The target is the ricin B-type lectin domain of probable N-acetylgalactosaminyltransferase 9 from Caenorhabditis elegans.

Target sequence: AYGALHTVVSGTRMCTDTLQRDEKMSQLLGVFHCQGKGSSPQLMSLSKEGNLRRENTCASEENGNIRMKTCSKKAQFNERWAYENKMIRNLKSGKCMSTANLKPGDNAIVVECDEKDEHQKWNFI

Starting minibinder sequence: MSENEIRRLAPIGYVLAESDMSDDEFLSELNPREKRLVLAGRAEYRRTGSLAAAVERVRRLVAQ

Predicted complex (target, then binder):
Amino acid sequence: AYGALHTVVSGTRMCTDTLQRDEKMSQLLGVFHCQGKGSSPQLMSLSKEGNLRRENTCASEENGNIRMKTCSKKAQFNERWAYENKMIRNLKSGKCMSTANLKPGDNAIVVECDEKDEHQKWNFI
Amino acid sequence: MSENEIRRLAPIGYVLAESDMSDDEFLSELNPREKRLVLAGRAEYRRTGSLAAAVERVRRLVAQ
């Protein structure tokens, strides 16, 4: 089932953001200062099928970064995510979304999961 | 098998249970051991409605 729209806020108080950058970079998910209620580039949903969506795009992990691509009708594990223990884990790589060493405007990354790492903790608000 | 891999595999069973996708397509990327674990997790999720129970079932099978 399709989940409600949320701002996805890290434990280090940055938000996922699709950022407006040049065409080559525009499909990569980034992080930015949380913009408050109603900010469209920061509004995402997580479905029961594990898609992390923004509009008609799904977050797809590729080589440690996250690309927002047209959602596939087929099973593709790299675009499937589980949210557990405040961690957003990719189901192909097993890695977790993180803000480690990132500043606003940087690409979001995935890293080896560590339940004690505040950079890997996220809230959907 | 690591705890991290268990936590990757068990949710695949849950995602599969919630999806309209074909089992064959979804499972084609998994090796035989992974398939058995994912299917066991899905069965436990279907029985209990609980992802935590599915993870624990997978964890116990790995420990055998």

Every structure and effect reported here comes from computation rather than measurement.

## Trial 1: position 15

With glutamate in place of the binder's Val15, predicted affinity falls sharply relative to the starting design. Val15, in helix 1, rests against target Glu49, whereas the variant cannot be placed reliably on the target. Repulsion between the carboxylates is a plausible contributor. The starting design remains the template, the best design so far and the basis of the next trial.

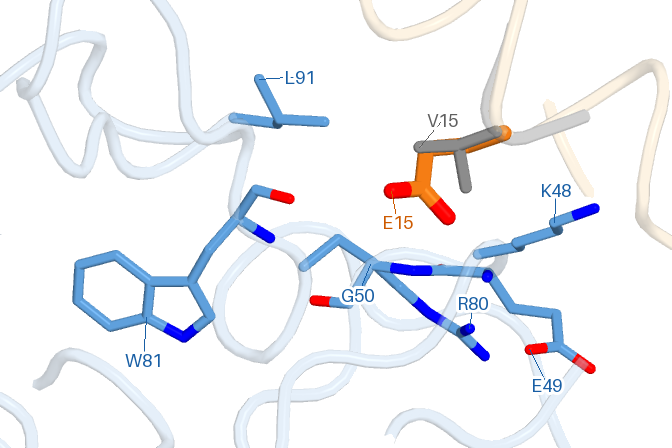
Glutamate (orange) in place of Val15 (gray), overlaid on the template's pose, with target residues including Glu49, Gly50 and Leu91 in blue. Each close-up shows one of several predicted models, with close polar atoms joined by dashes; a bond that most other predictions lack is treated as absent in the text.

## Trial 2: position 7

The binder with methionine in place of Arg7 is predicted to engage the target less strongly than the template does. From helix 1, Arg7 forms salt bridges with target Glu84 and Glu115 and lies against target Arg89. Uncharged methionine cannot make such bridges, which may explain the decline, although its placement is uncertain. Arg7 stays.

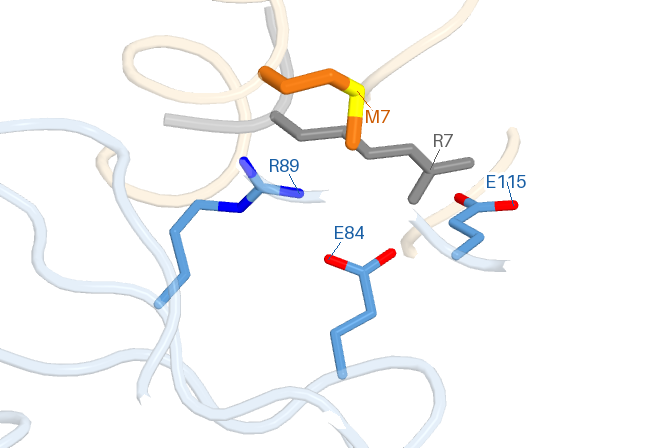
Methionine in place of Arg7, with target Glu84, Arg89 and Glu115.

## Trial 3: positions 15, 19 and 21

In silico, asparagine in place of Val15, lysine in place of Ser19 and alanine in place of Met21 should together lower affinity greatly. In the template, Val15 contacts target Glu49, which the loop residue Ser19 only grazes, and Met21 lies against target Lys74 and Ala75. The variant has no dependable binding mode and is dropped. Lost nonpolar contact may be responsible, but no replacement can be singled out.

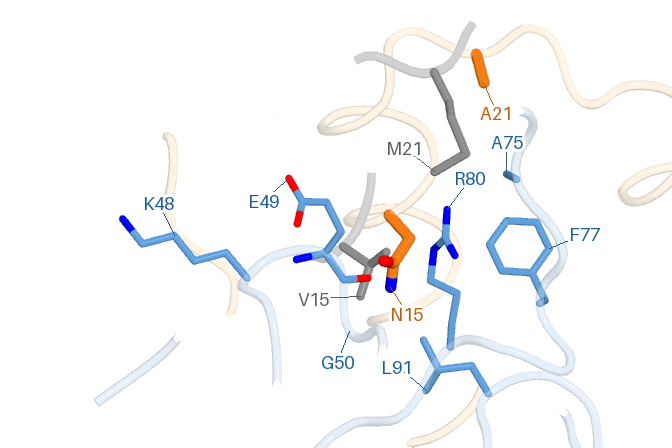
Asparagine in place of Val15 and alanine in place of Met21, with target Glu49, Ala75 and Leu91.

## Trial 4: positions 8, 12 and 15

For the variant with phenylalanine in place of Arg8, tryptophan in place of Ile12 and asparagine in place of Val15, computed affinity falls far below the template's. Along helix 1, Arg8 hydrogen-bonds to the backbone of target Leu91, while Ile12 sits against target Phe77 and Leu91. Bulky rings might crowd this patch, or the polar residue at 15 might suffice to disrupt it. No reliable complex emerges, and the template stands.

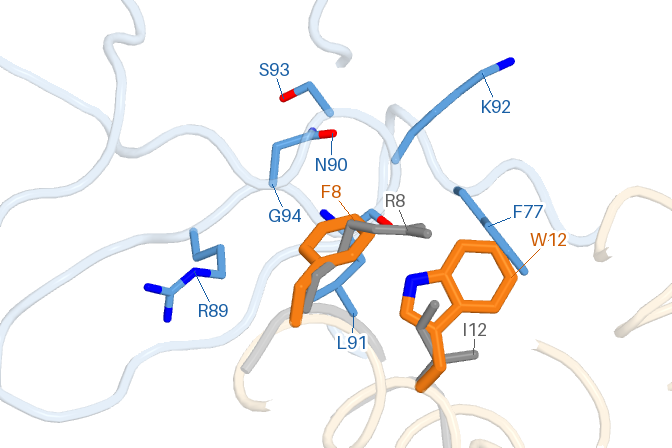
Phenylalanine in place of Arg8 and tryptophan in place of Ile12, overlaid on the template's pose, with target Phe77, Leu91 and Gly94.

## Trial 5: position 11

The binder with glutamine in place of Pro11 is modelled to engage the target far more strongly than the template does. Pro11 touches target Ala82 and Leu91. Gln11 keeps the Ala82 contact and adds hydrogen bonds to Glu84 and Arg89 on the target's strands. Its amide both donates and accepts hydrogen bonds, which likely suits these oppositely charged partners, and removing proline may also steady helix 1. Binder Asn4 and Val15 gain contacts with target Cys113 and Leu91, respectively. This variant becomes the template.

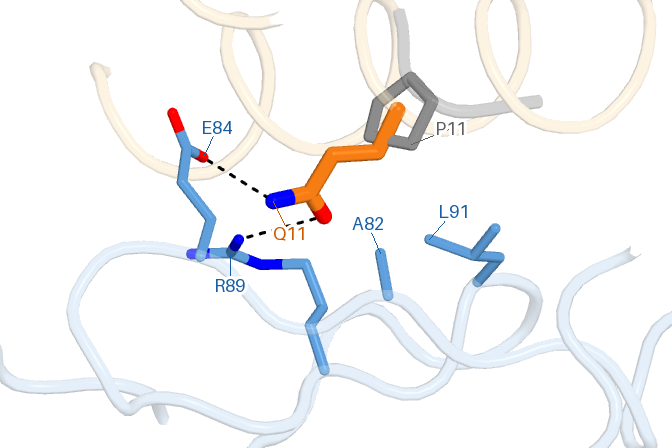
Glutamine in place of Pro11, with target Ala82, Glu84, Arg89 and Leu91.

## Trial 6: positions 18, 19 and 39

Asparagine in place of Glu18, valine in place of Ser19 and arginine in place of Leu39 are together expected to raise affinity. Asn18 retains the contact with target Lys48, and Val19 settles against target Glu49, which serine hardly reaches. Position 39, in helix 2, has no lasting target contact before or after. Binder Tyr14 now meets target Lys48, and binder Asn4 shifts a hydrogen bond from the target backbone at Gly94 to that at Cys113. Fuller packing at 19 may help, though its share is not isolated. All three replacements enter the template.

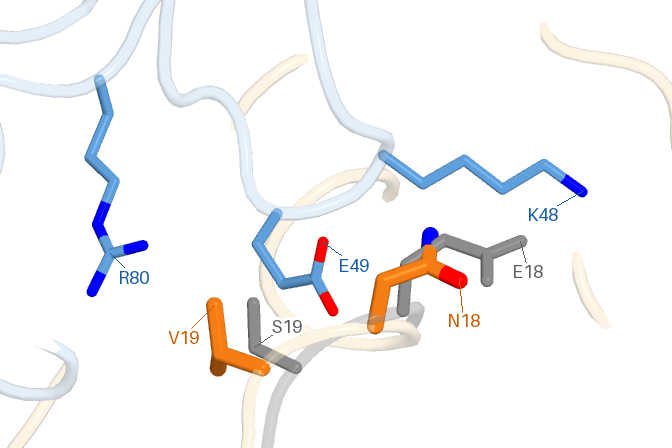
Asparagine in place of Glu18 and valine in place of Ser19, with target Lys48, Glu49 and Arg80.

## Trial 7: positions 3, 16 and 29

With aspartate in place of Glu3, histidine in place of Leu16 and aspartate in place of Glu29, predicted affinity rises relative to the template. In helix 1, Asp3 brings a like charge near target Glu115, and neither residue at 16 contacts the target consistently. In the loop, Asp29 loses glutamate's salt bridge to target Lys92. These changes do not explain the gain, although binder Arg7 adds packing against target Glu84, and binder Val15 against target Gly50. All three replacements carry forward.

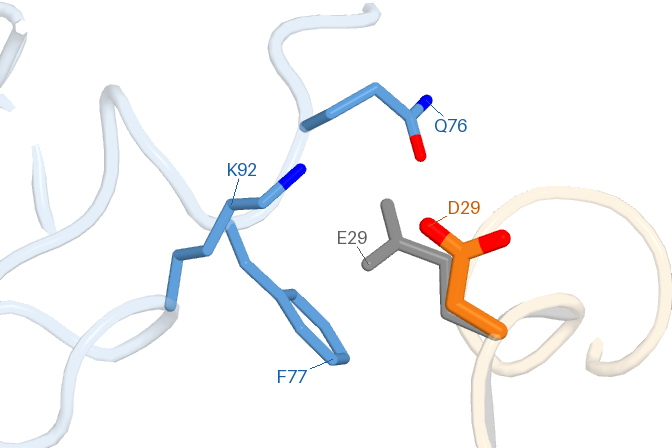
Aspartate in place of Glu29, with target Gln76, Phe77 and Lys92.

## Trial 8: positions 15, 18 and 26

The binder with serine in place of Val15, histidine in place of Asn18 and valine in place of Phe26 is predicted to engage far less strongly than the template. Val15 fits against target Glu49, Gly50 and Leu91, Asn18 against target Lys48, and the loop residue Phe26 against target Phe77 and Arg80. Smaller side chains at 15 and 26 may leave these surfaces uncovered, but the variant's placement is unresolved. It is discarded.

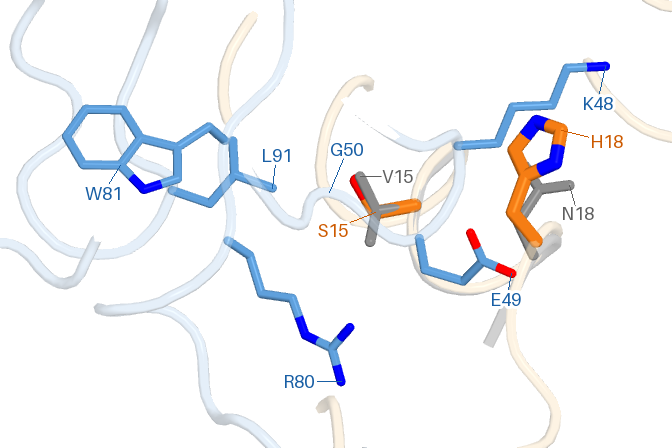
Serine in place of Val15 and histidine in place of Asn18, overlaid on the template's pose, with target Lys48, Glu49, Gly50 and Leu91.

## Trial 9: positions 4, 7 and 20

In silico, lysine in place of Asn4, lysine in place of Arg7 and proline in place of Asp20 should lower affinity steeply. Asn4 hydrogen-bonds to target Arg89 and Cys113, Arg7 pairs with target Glu84 and Glu115, and the loop backbone at Asp20 hydrogen-bonds to target Lys74. Lys4 may be repelled by target Arg89, and proline may distort the loop, but no trustworthy complex is available to check either idea. The template is unchanged.

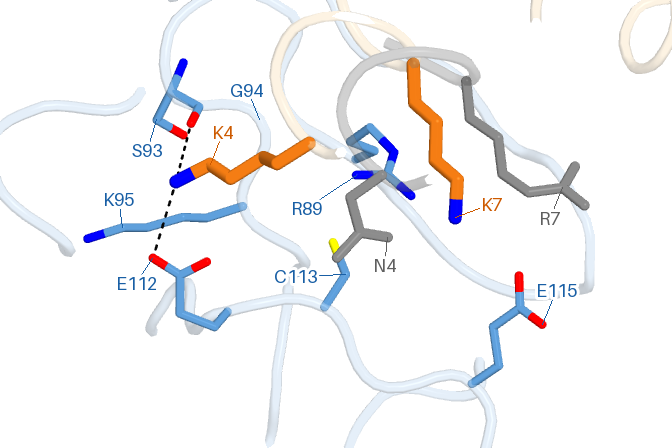
Lysine in place of both Asn4 and Arg7, with target Arg89, Cys113 and Glu115.

## Trial 10: position 15

For the variant with lysine in place of Val15, modelled affinity falls far below the template's. Valine's fit against target Glu49, Gly50 and Leu91 gives way to an ill-defined binding mode. Since both charges fare badly here, the site probably needs a compact nonpolar group more than a charge partner for Glu49. Val15 stays.

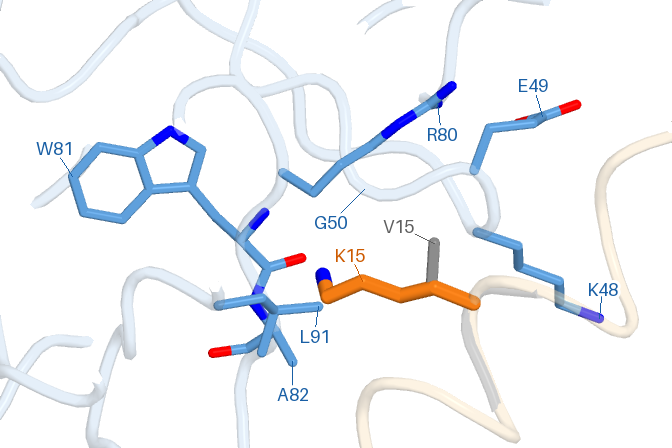
Lysine in place of Val15, overlaid on the template's pose, with target Glu49, Gly50 and Leu91.

## Trial 11: position 3

The binder with glutamate in place of Asp3 is expected to engage about as strongly as the template, which is kept. The reversion removes the close approach to target Glu115 and makes no persistent contact. This suggests that the gain in trial 7 owes more to His16, Asp29 or both.

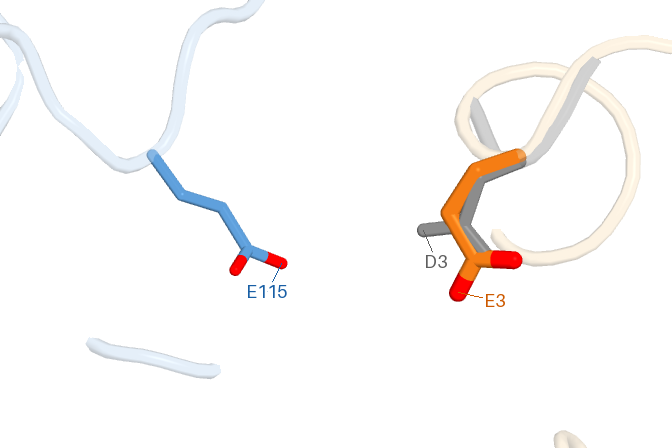
Glutamate in place of Asp3, with target Glu115.

## Trial 12: positions 8, 11 and 26

By computation, alanine in place of Arg8, lysine in place of Gln11 and valine in place of Phe26 should lower affinity greatly. The replacements remove the side chains that hydrogen-bond to target Leu91, Glu84 and Arg89 from positions 8 and 11, along with the ring lying against target Phe77 and Arg80. Any of these losses could matter. The variant finds no clear position on the target and is dropped.

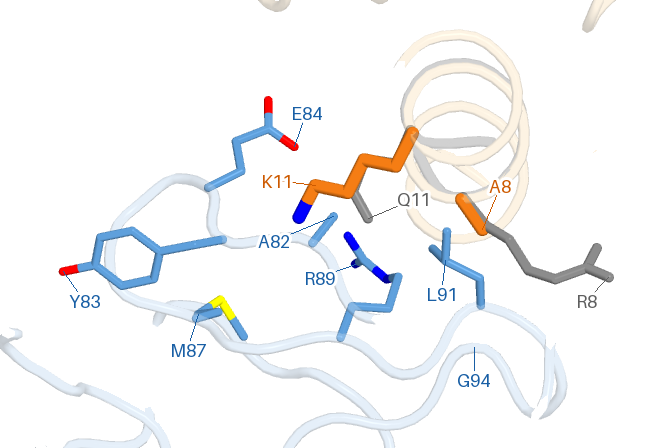
Lysine in place of Gln11 and alanine in place of Arg8, overlaid on the template's pose, with target Glu84, Arg89 and Leu91.

## Trial 13: position 8

With glutamate in place of Arg8, predicted affinity falls sharply relative to the template, and the bound arrangement is uncertain. A carboxylate cannot donate arginine's hydrogen bond to the backbone of target Leu91, and may sit poorly beside backbone carbonyls and a nonpolar side chain. Arg8 stays.

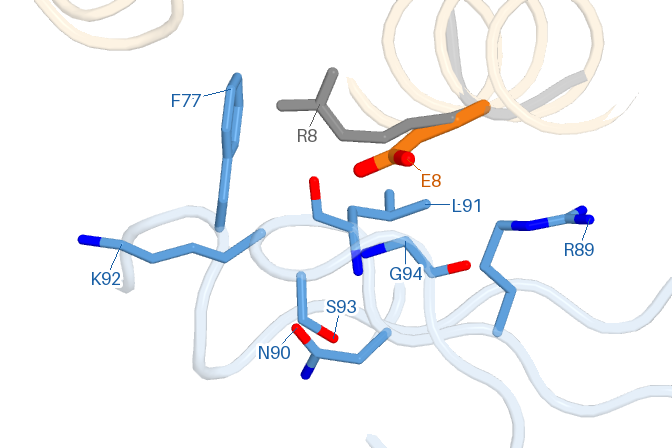
Glutamate in place of Arg8, overlaid on the template's pose, with target Arg89, Leu91 and Gly94.

## Trial 14: position 8

The binder with leucine in place of Arg8 is computed to engage about as strongly as the template. Leucine trades the backbone hydrogen bond for packing against target Arg89, Leu91 and Gly94, while binder Arg7 loses its salt bridge to target Glu115. The hydrogen bond thus seems replaceable, pointing to charge as glutamate's likelier liability. The template keeps Arg8.

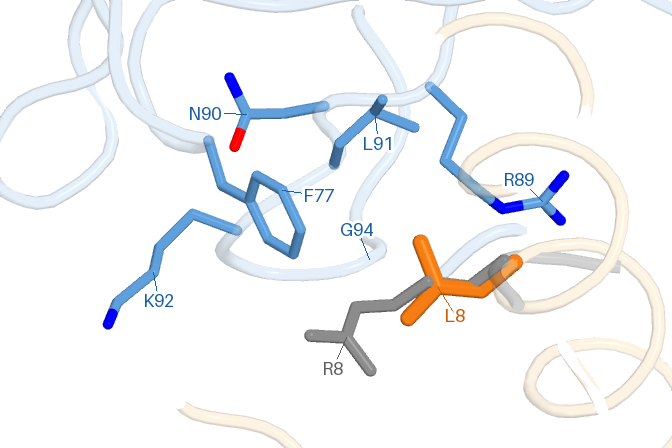
Leucine in place of Arg8, with target Arg89, Leu91 and Gly94.

## Trial 15: positions 19, 27 and 51

In silico, isoleucine in place of Val19 and phenylalanine in place of both Leu27 and Leu51 should lower affinity steeply. Ile19 keeps the contact with target Glu49 but not Arg80. In the loop, Phe27 loses a glancing contact with target Phe77, while Phe51 in helix 3 still meets target Glu84. Binder Arg7 and Val15 lose packing against target Glu84 and Gly50, whereas binder Arg8 and Asp29 gain it against target Leu91 and Phe77. Added bulk may shift the binder, but these mixed changes do not explain so large a drop. The template stands.

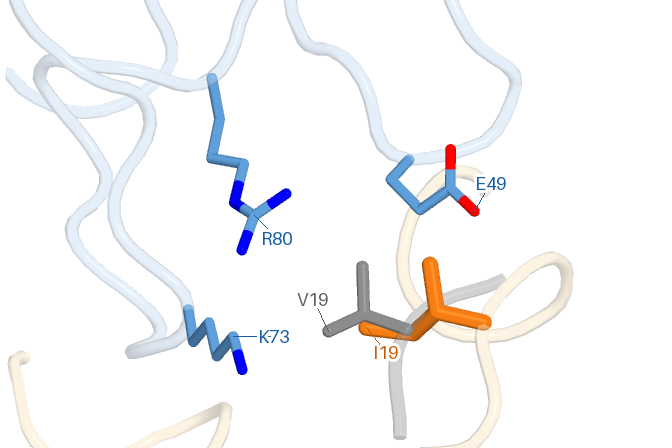
Isoleucine in place of Val19, with target Glu49, Lys73 and Arg80.

## Trial 16: positions 8, 21 and 30

With lysine in place of Arg8 and tyrosine in place of both Met21 and Leu30, expected affinity falls far below the template's. Arg8 bonds to the target backbone at Leu91, and the loop residues Met21 and Leu30 lean on target Lys74 and Phe77, respectively. Tyrosines may fit poorly there, but the effects cannot be separated and the variant's placement is unreliable. It is not kept.

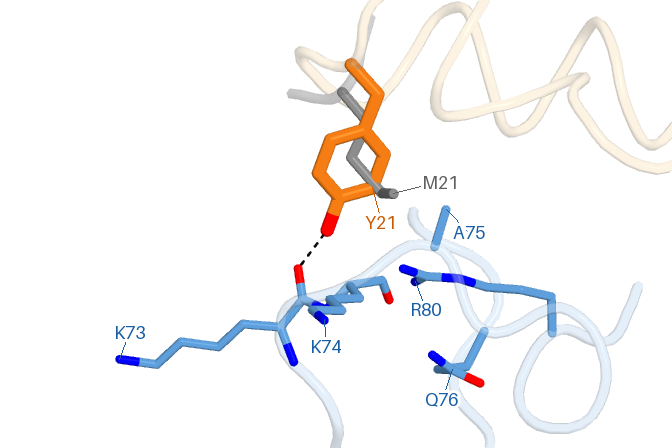
Tyrosine in place of Met21, with target Lys74, Ala75 and Arg80.

## Final design and target preferences

The best design comes from trial 7 and is predicted to bind far more strongly than the start. It carries Asp3, Gln11, His16, Asn18, Val19, Asp29 and Arg39.

Final sequence: MSDNEIRRLAQIGYVHANVDMSDDEFLSDLNPREKRLVRAGRAEYRRTGSLAAAVERVRRLVAQ

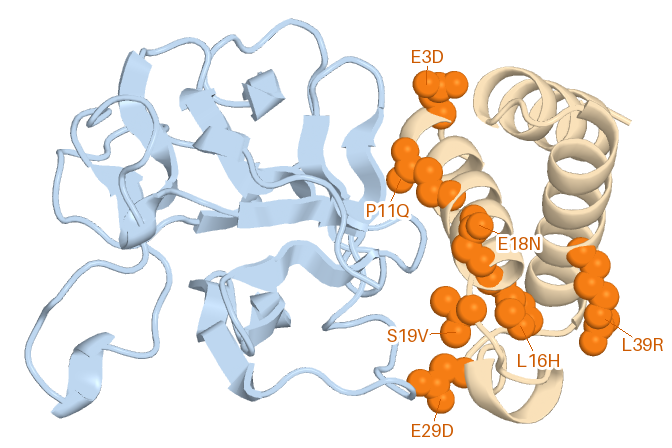
The final complex, with the target pale blue, the binder pale orange and side chains that differ from the start as orange spheres.

The predictions favor an interface carried by binder helix 1. Single replacements support glutamine at 11 to hydrogen-bond with target Glu84 and Arg89, a compact nonpolar valine at 15 against target Glu49, Gly50 and Leu91, and arginine at 7 facing target Glu84 and Glu115. Position 8 accepts arginine or leucine, and position 3 either acidic residue. More tentatively, combined replacements favor an amide at binder position 4 and nonpolar loop contacts from binder Val19, Met21, Phe26 and Leu30.

The predictions disfavor either charge at 15, glutamate at 8, methionine at 7 and proline at 11. They also disfavor the tested combinations that make position 15 polar, shrink Phe26 or add aromatic bulk around the interface.